Side-chain replacements in an antibody against an XRE-family regulator

The target is a DNA-binding transcriptional regulator from Paenibacillus with an XRE-family helix-turn-helix domain. The site is a patch of helices and connecting loops that presents both nonpolar and charged side chains.

Target sequence: MKNTDIQVLVGAKLRYLRKIKGLSQKEAAERVGVTDVYWGAVERGSRNLSIQSLGKLASALEVTVWELFRFEELEIDTEIHEKRQVAQIAHSLLLTRSLGESKMALDVLRRIFETLDNEKKIK

Starting antibody Fv: VH: QVQLVQSGAEVKKPGASVKVSCKASGYTLKRALLHWVRQAPGQGLEWIGEFVPSLDNANYNEKFKSKATMTVDTSTNTAYMELSSLRSEDTAVYYCASFYNSEDGDLESYWGQGTLVTVSS VL: DIQMTQSPSSLSASVGDRVTITCSASSSVNDVYWYQQKPGKAPKLLIYDASTLQSGVPSRFSGSGSGTDYTFTISSLQPEDIATYYCQQNDSAPFTFGQGTKVEIK

Predicted structure:
């Protein structure tokens, strides 16, 4: 992935999150003290921003910097989106458990998938 | 009474440094974008860099990255550019320019009057 | 670096003439500015975003274009329009200027 590709993706995510908040480019720009033309340039990926600058932009939209790098909401395929949501829930559940409990849960999941894979071989 | 006023002309010897100031009146630089541009005698315009005070973000022309340092003092509403290791080819008029959105939403652009820096032995 | 090539480098026209200056980018850009600079003065922004006139700029000035090819037009040249005109791309650092076009009255 080229550096310009990541700037374009982050810019597109910034645009998505701004629209979810119901903000115009002018309103978002005002929150950080830049011009609407500059904000538009950032959304197009035409500015190389420091991590500090990304933090200030994220704060203006009331999101974390991590959310600026989650590009899955830019995809149209609804099945892929739903599978990622399920995976995220599973990830969060495992993190609340002890290591032993998480390993046990993983073993159970593996057994379930093995059973399902064997059933696909049966007419 | 929106204006940018730059410091006066400077004559320097090769190897010296110079610091050009650019004081804004009528608006705050905290909400503006700053650009520095130079123009050698009889020549065209050359972009030096962009500084965004609200983001503390500098973007330099690579040609000037080891020569120029841009800062803004928001308490005095003054932008600065320091040029180091001056050479005769750095002789030019140096401009600061600010860009900001007015209350009406229009982009406004204000330029300082320019500062002549002459580098000669 | 994106090179901005202006054409022509100079021109001479009569009052009332239509004047056209072109600016060609070495690769595609989205954000082009046009400036007017009179002798001994700082540049003045006339047009941003390729076609948007700065507040207070006379309507005889216009800009158009996209991608690599941009055009600046003075629909009816006036004596006060004697100046050097510059394009600048403001999309990919370094934000390079064209070499300038000197406009004179015959």
């Amino acid at each position: 992935m080229k550096n310009t590709d990541i700037q374009v993706l982050v810019g597109a995510k910034l645009r998505y999150l701004r629209k979810i908040k119901g903000l115009s480019q002018k309103e978002a720009a005002e929150r950080v003290g830049v011009t609407d033309v500059y904000w538009g340039a950032v959304e197009r990926g035409s500015r190389n921003l420091s991590i500090q600058s990304l933090g200030k932009l994220a704060s203006a939209l009331e999101v974390t910097v991590w959310e600026l790098f989650r590009f899955e909401e830019l995809e149209i395929d609804t099945e892929i989106h739903e599978k990622r949501q399920v995976a995220q829930i599973a990830h969060s559940l495992l993190l609340t458990r002890s290591l032993g409990e998480s390993k046990m849960a993983l073993d159970v999941l593996r057994r379930i998938f093995e059973t399902l894979d064997n059933e696909k071989k049966i007419k | 009474q929106v204006q940018l006023v730059q410091s006066g002309a400077e004559v320097k010897k090769p190897g010296a440094s110079v610091k050009v100031s650019c004081k804004a009146s009528g608006y705050t630089l905290k909400r503006a974008l700053l650009h520095w541009v130079r123009q050698a005698p009889g020549q065209g315009l050359e972009w030096i860099g962009e500084f965004v005070p609200s983001l503390d973000n500098a973007n330099y022309n690579e040609k000037f990255k080891s020569k120029a340092t841009m800062t803004v003092d928001t308490s005095t509403n003054t932008a600065y550019m320091e040029l180091s290791s001056l050479r005769s080819e750095d002789t030019a008029v140096y401009y600061c320019a600010s860009f900001y959105n007015s209350e009406d939403g229009d982009l406004e652009s204000y330029w300082g009057q320019g500062t002549l820096v002459t580098v000669s032995s | 670096d994106i090179q901005m090539t202006q054409s022509p480098s100079s021109l001479s026209a009569s009052v009332g003439d239509r004047v056209t200056i072109t600016c060609s980018a070495s690769s595609s850009v989205n954000d082009v500015y046009w400036y007017q600079q009179k002798p001994g003065k700082a540049p003045k922004l006339l047009i941003y975003d390729a076609s948007t006139l700065q507040s207070g700029v006379p309507s005889r000035f216009s800009g158009s274009g996209s991608g690599t090819d941009y055009t600046f037009t003075i629909s009816s040249l006036q004596p006060e329009d004697i100046a050097t005109y510059y394009c600048q791309q403001n999309d990919s650092a370094p934000f390079t200027f064209g070499q300038g076009t000197k406009v004179e009255i015959k």

Numbering is sequential along each chain. H: and L: mark the antibody's heavy and light chains, and target residues have no prefix. All structures and effects on binding are computed estimates, not measurements. Each round modifies the parent, the best design so far.

The first round puts histidine in place of H:Arg31, isoleucine in place of H:Leu33 and glutamate in place of H:Asp56. Predicted affinity is about unchanged, so the parent stays. In CDR-H1, histidine packs against Gly33, which arginine only grazes, while isoleucine keeps Tyr38 and trades Thr35 for Val34. Position 56 remains peripheral.

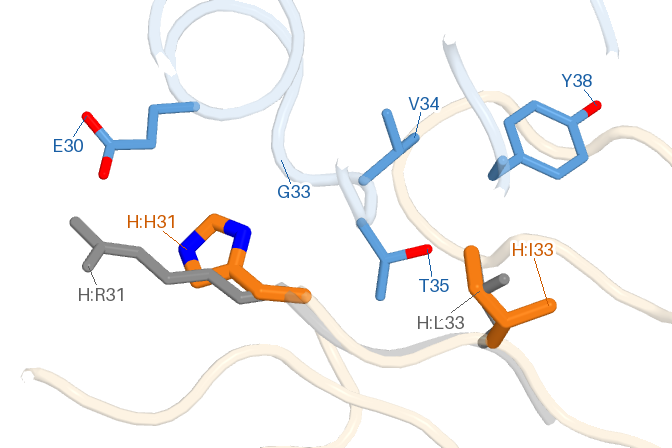
Replacements at H:31 and H:33 near Gly33, Val34, Thr35 and Tyr38, with old side chains gray, new ones orange and target residues blue. Here and below, any dashes link polar atoms that lie close in one sampled model; only those that persist from model to model count as bonds in the text.

Phenylalanine in place of H:Leu107, in CDR-H3, is predicted to strengthen binding and is carried forward. Leucine rests on Thr35, whereas the ring also reaches Val37. The extra nonpolar contact presumably outweighs a lost hydrogen bond from H:Asn101 to the Asp36 backbone.

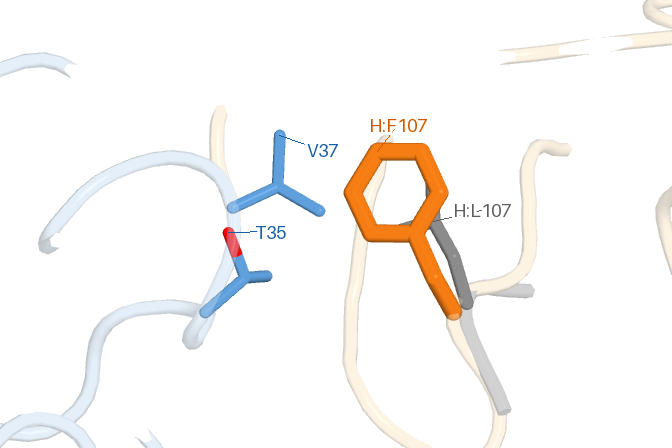
Phenylalanine replacing H:Leu107, beside Thr35 and Val37.

With isoleucine in place of H:Phe107, predicted affinity decreases, and phenylalanine stays. Isoleucine touches the same residues, and the H:Asn101 bond returns, but H:Gly105 loses its backbone hydrogen bond to Lys26 and L:Asp31 its salt bridge to Arg44. A flat ring may seat the loop better than either aliphatic side chain.

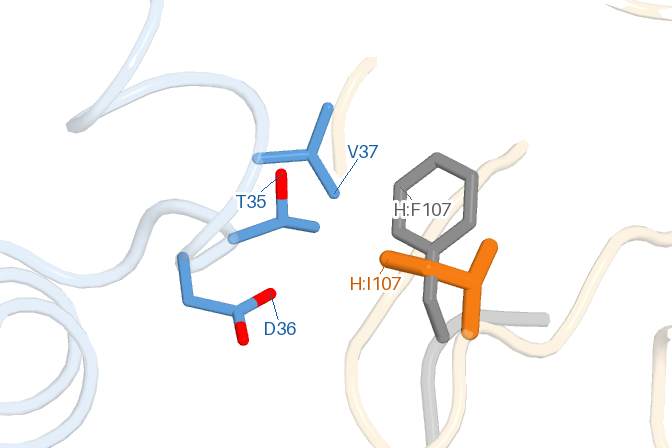
Isoleucine replacing H:Phe107, with Thr35, Asp36 and Val37.

The next round combines alanine in place of H:Leu55 with asparagine in place of L:Asp49. Predicted binding is far weaker, and the pair is dropped. No reliable complex emerges. In the parent, this CDR-H2 leucine nestles among Val32, Val34, Tyr38, Ser53 and Lys56, while L:Asp49 merely brushes Val37. An underfilled pocket is the likelier cause, although the replacements are not separated.

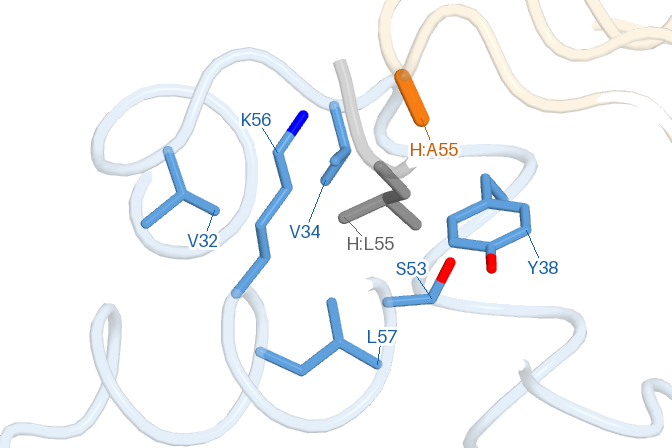
Alanine replacing H:Leu55, among Val32, Val34, Tyr38, Ser53 and Lys56.

Aspartate in place of H:Glu50, with valine in place of H:Leu55, is predicted to be severely damaging and is not kept. Aspartate retains the salt bridge to Arg47 but no longer packs against it or Tyr38. Valine gives up packing on Val32 and Ser53. Nearby, H:Leu33 loses its contacts, and H:Asn57 shifts from the Ser50 backbone to Tyr38 and Asn48. Either shortened side chain could be responsible.

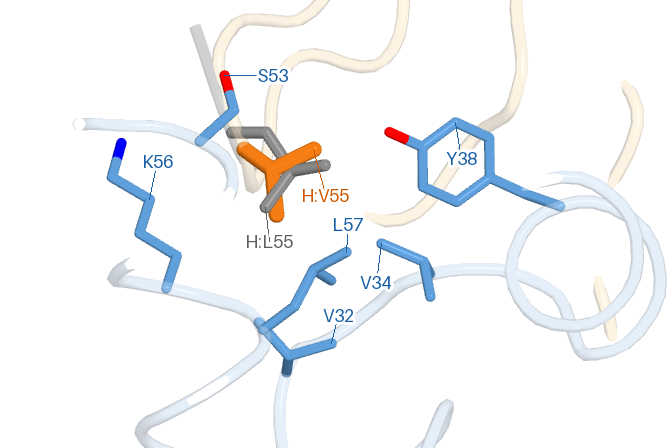
Valine replacing H:Leu55, among Val32, Val34, Tyr38, Ser53 and Lys56.

Alanine in place of H:Leu55 is next joined by aspartate in place of H:Asn59 and phenylalanine in place of H:Tyr100. Predicted affinity is much lower, and the parent stands. The binding geometry is again uncertain. H:Asn59 and H:Tyr100 only skim Arg47 and Thr35 respectively, so suspicion falls on the missing leucine.

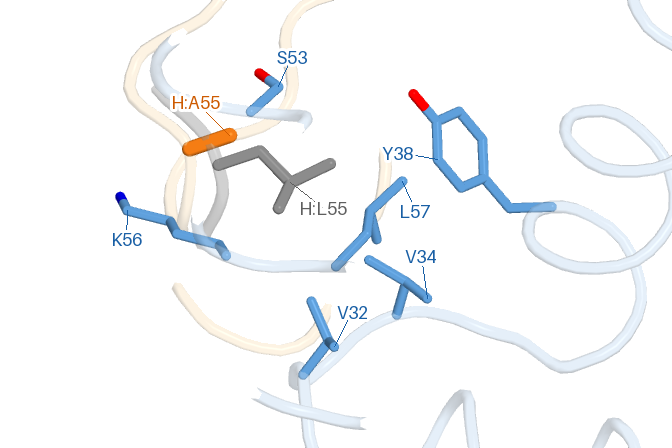
Alanine replacing H:Leu55, overlaid on the earlier pose near Val32, Val34, Tyr38 and Lys56.

Alanine in place of H:Ser54 is predicted to be tolerated, without displacing the parent. The serine hydroxyl's hydrogen bonds to the Val32 and Gly33 backbone disappear, while packing on Gly33 and a backbone bond to Lys56 remain. The hydroxyl seems dispensable, perhaps because bonding to the target barely repays its separation from water.

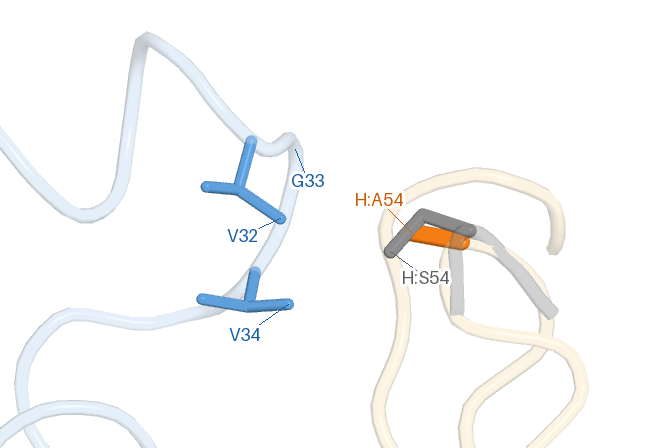
Alanine replacing H:Ser54, beside Val32, Gly33 and Val34.

Alanine in place of H:Ser54 then accompanies glutamate in place of L:Asp31 and leucine in place of L:Asn90. Predicted affinity increases, and all three enter the parent. In CDR-L1, the longer glutamate forms salt bridges with both Arg44 and Arg47, where aspartate reaches only Arg44. Leucine preserves a backbone hydrogen bond to Arg47, though L:Asp91 loses its bridge to Arg44. Since alanine alone makes little difference, the gain probably comes from one or both light-chain replacements.

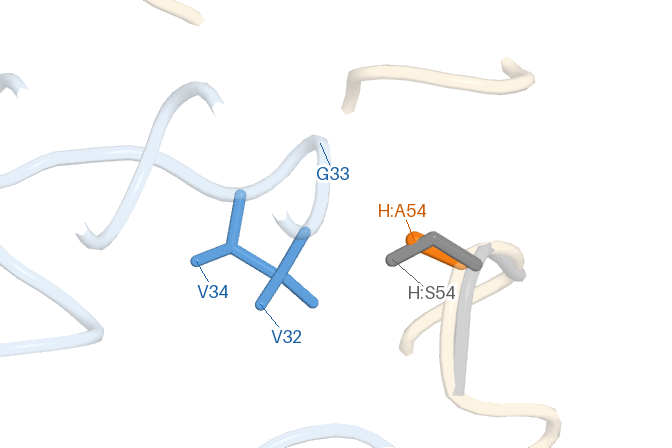
Alanine replacing H:Ser54 in the combined variant, with Val32, Gly33 and Val34.

Aspartate in place of H:Leu33, glutamine in place of H:Leu55 and serine in place of H:Gly105 are together predicted to weaken binding greatly, and are discarded. The complex cannot be placed with confidence. Both leucines lie against Tyr38 in the parent, where polar substitutes would probably be costly to bury. Serine might also disturb the glycine's backbone bond to Lys26.

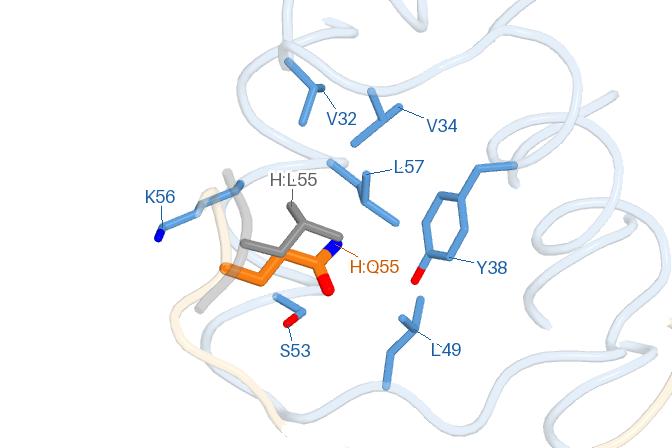
Glutamine replacing H:Leu55, overlaid on the earlier pose near Val32, Val34, Tyr38 and Lys56.

Glutamate in place of L:Asn30 leaves predicted binding much the same and is not adopted. Asparagine scarcely meets Arg44, whereas glutamate packs against it and forms a salt bridge. L:Glu31 already pairs with that arginine, which may explain why another acid adds little.

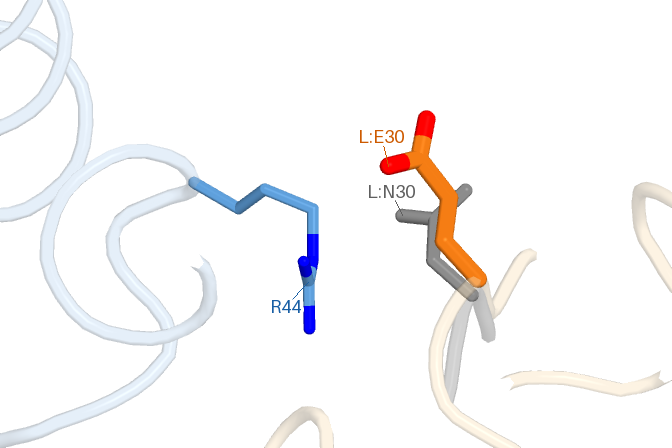
Glutamate replacing L:Asn30, beside Arg44.

Aspartate in place of H:Glu50, this time alone, lowers predicted affinity, so glutamate stays. Glutamate packs against Arg47 and pairs with its charge, but aspartate makes no consistent target contact here. Hydrogen bonds from H:Leu55 to Ser53 and from H:Asn57 to Ser50 also go. The same charge on a shorter side chain appears insufficient.

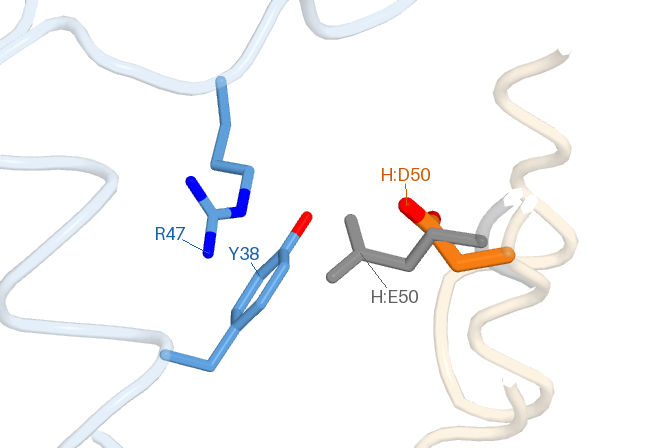
Aspartate replacing H:Glu50, with Tyr38 and Arg47.

Another round places tyrosine in place of H:Arg31, aspartate in place of H:Glu50 and alanine in place of L:Leu90. Predicted affinity drops sharply, and none is retained. Tyrosine gains packing on Gly33, but position 90 loses its backbone bond to Arg47. Aspartate keeps the salt bridge without glutamate's packing, and the bonds to Ser53 and Ser50 vanish again. The drop exceeds that for aspartate alone, suggesting a further cost from one or both other replacements.

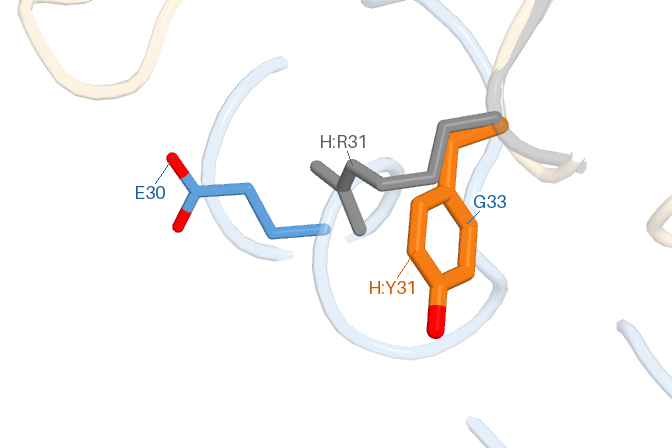
Tyrosine replacing H:Arg31, beside Glu30 and Gly33.

Valine in place of H:Leu33, with tyrosine in place of L:Ala93, is predicted to be advantageous, and both are carried forward. Valine keeps Tyr38 but relinquishes Thr35. In CDR-L3, where alanine makes no lasting contact, tyrosine packs against Arg47 and Asn48 and hydrogen-bonds to the Asn48 backbone. H:Glu50 also gains contact with Tyr38, and H:Asn57 with Asn48 and Leu49. Tyrosine is a plausible source of the gain, but is not tested alone.

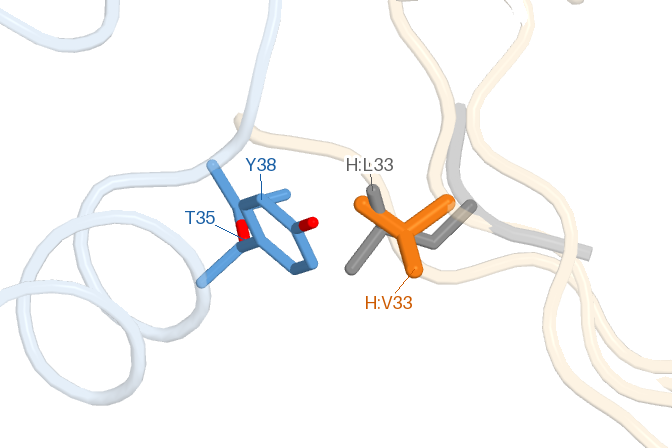
Valine replacing H:Leu33, with Thr35 and Tyr38.

With glutamine in place of H:Leu55 and glutamate in place of L:Asp49, predicted binding is far weaker, and the parent is kept. No dependable pose is found. Because L:Asp49 is marginal to the interface, a polar amide in the leucine's largely nonpolar pocket is the more likely explanation.

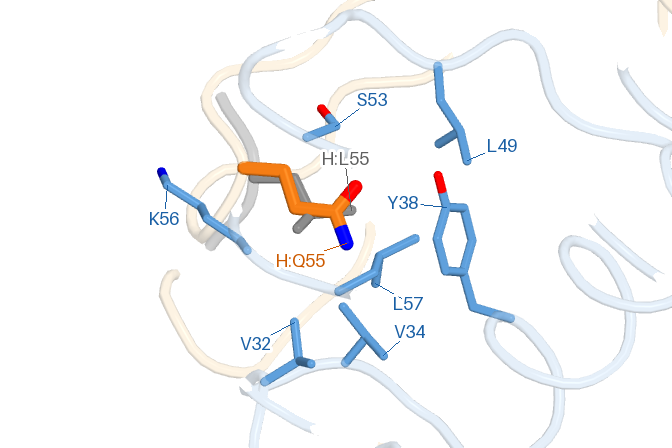
Glutamine replacing H:Leu55, overlaid on the earlier pose near Val34, Tyr38, Leu49 and Lys56.

The best design overall therefore carries H:Val33, H:Ala54, H:Phe107, L:Glu31, L:Leu90 and L:Tyr93. Its predicted affinity is much higher than the starting antibody's, and its interface is modelled with confidence.

Final sequence: VH: QVQLVQSGAEVKKPGASVKVSCKASGYTLKRAVLHWVRQAPGQGLEWIGEFVPALDNANYNEKFKSKATMTVDTSTNTAYMELSSLRSEDTAVYYCASFYNSEDGDFESYWGQGTLVTVSS VL: DIQMTQSPSSLSASVGDRVTITCSASSSVNEVYWYQQKPGKAPKLLIYDASTLQSGVPSRFSGSGSGTDYTFTISSLQPEDIATYYCQQLDSYPFTFGQGTKVEIK

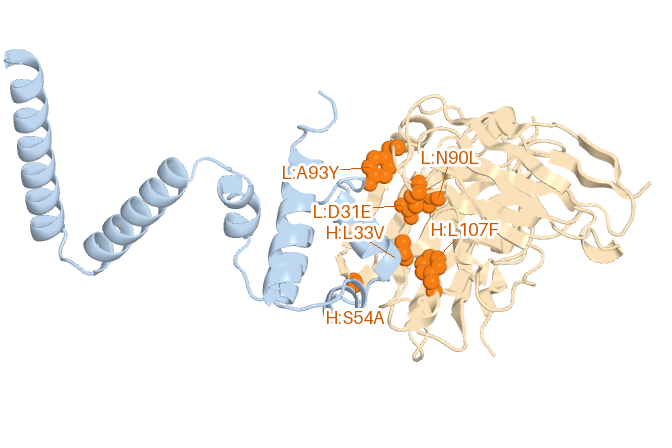
The final complex, target pale blue and binder pale orange, with side chains that differ from the start as orange spheres.

The predictions favor leucine at H:55, filling the pocket around Val32, Val34 and Tyr38, and an aromatic ring at H:107, covering Thr35 and Val37. They favor glutamate at H:50 for Arg47 and, on evidence from combined replacements, glutamate at L:31 for both arginines, tyrosine at L:93 against Arg47 and Asn48, and a nonpolar residue at H:33 against Tyr38. A hydroxyl at H:54 and an extra acid at L:30 appear unnecessary. They argue against shortening H:Glu50 and against smaller or polar residues at H:55, where every variant is predicted to bind far more weakly, although always in company with other replacements.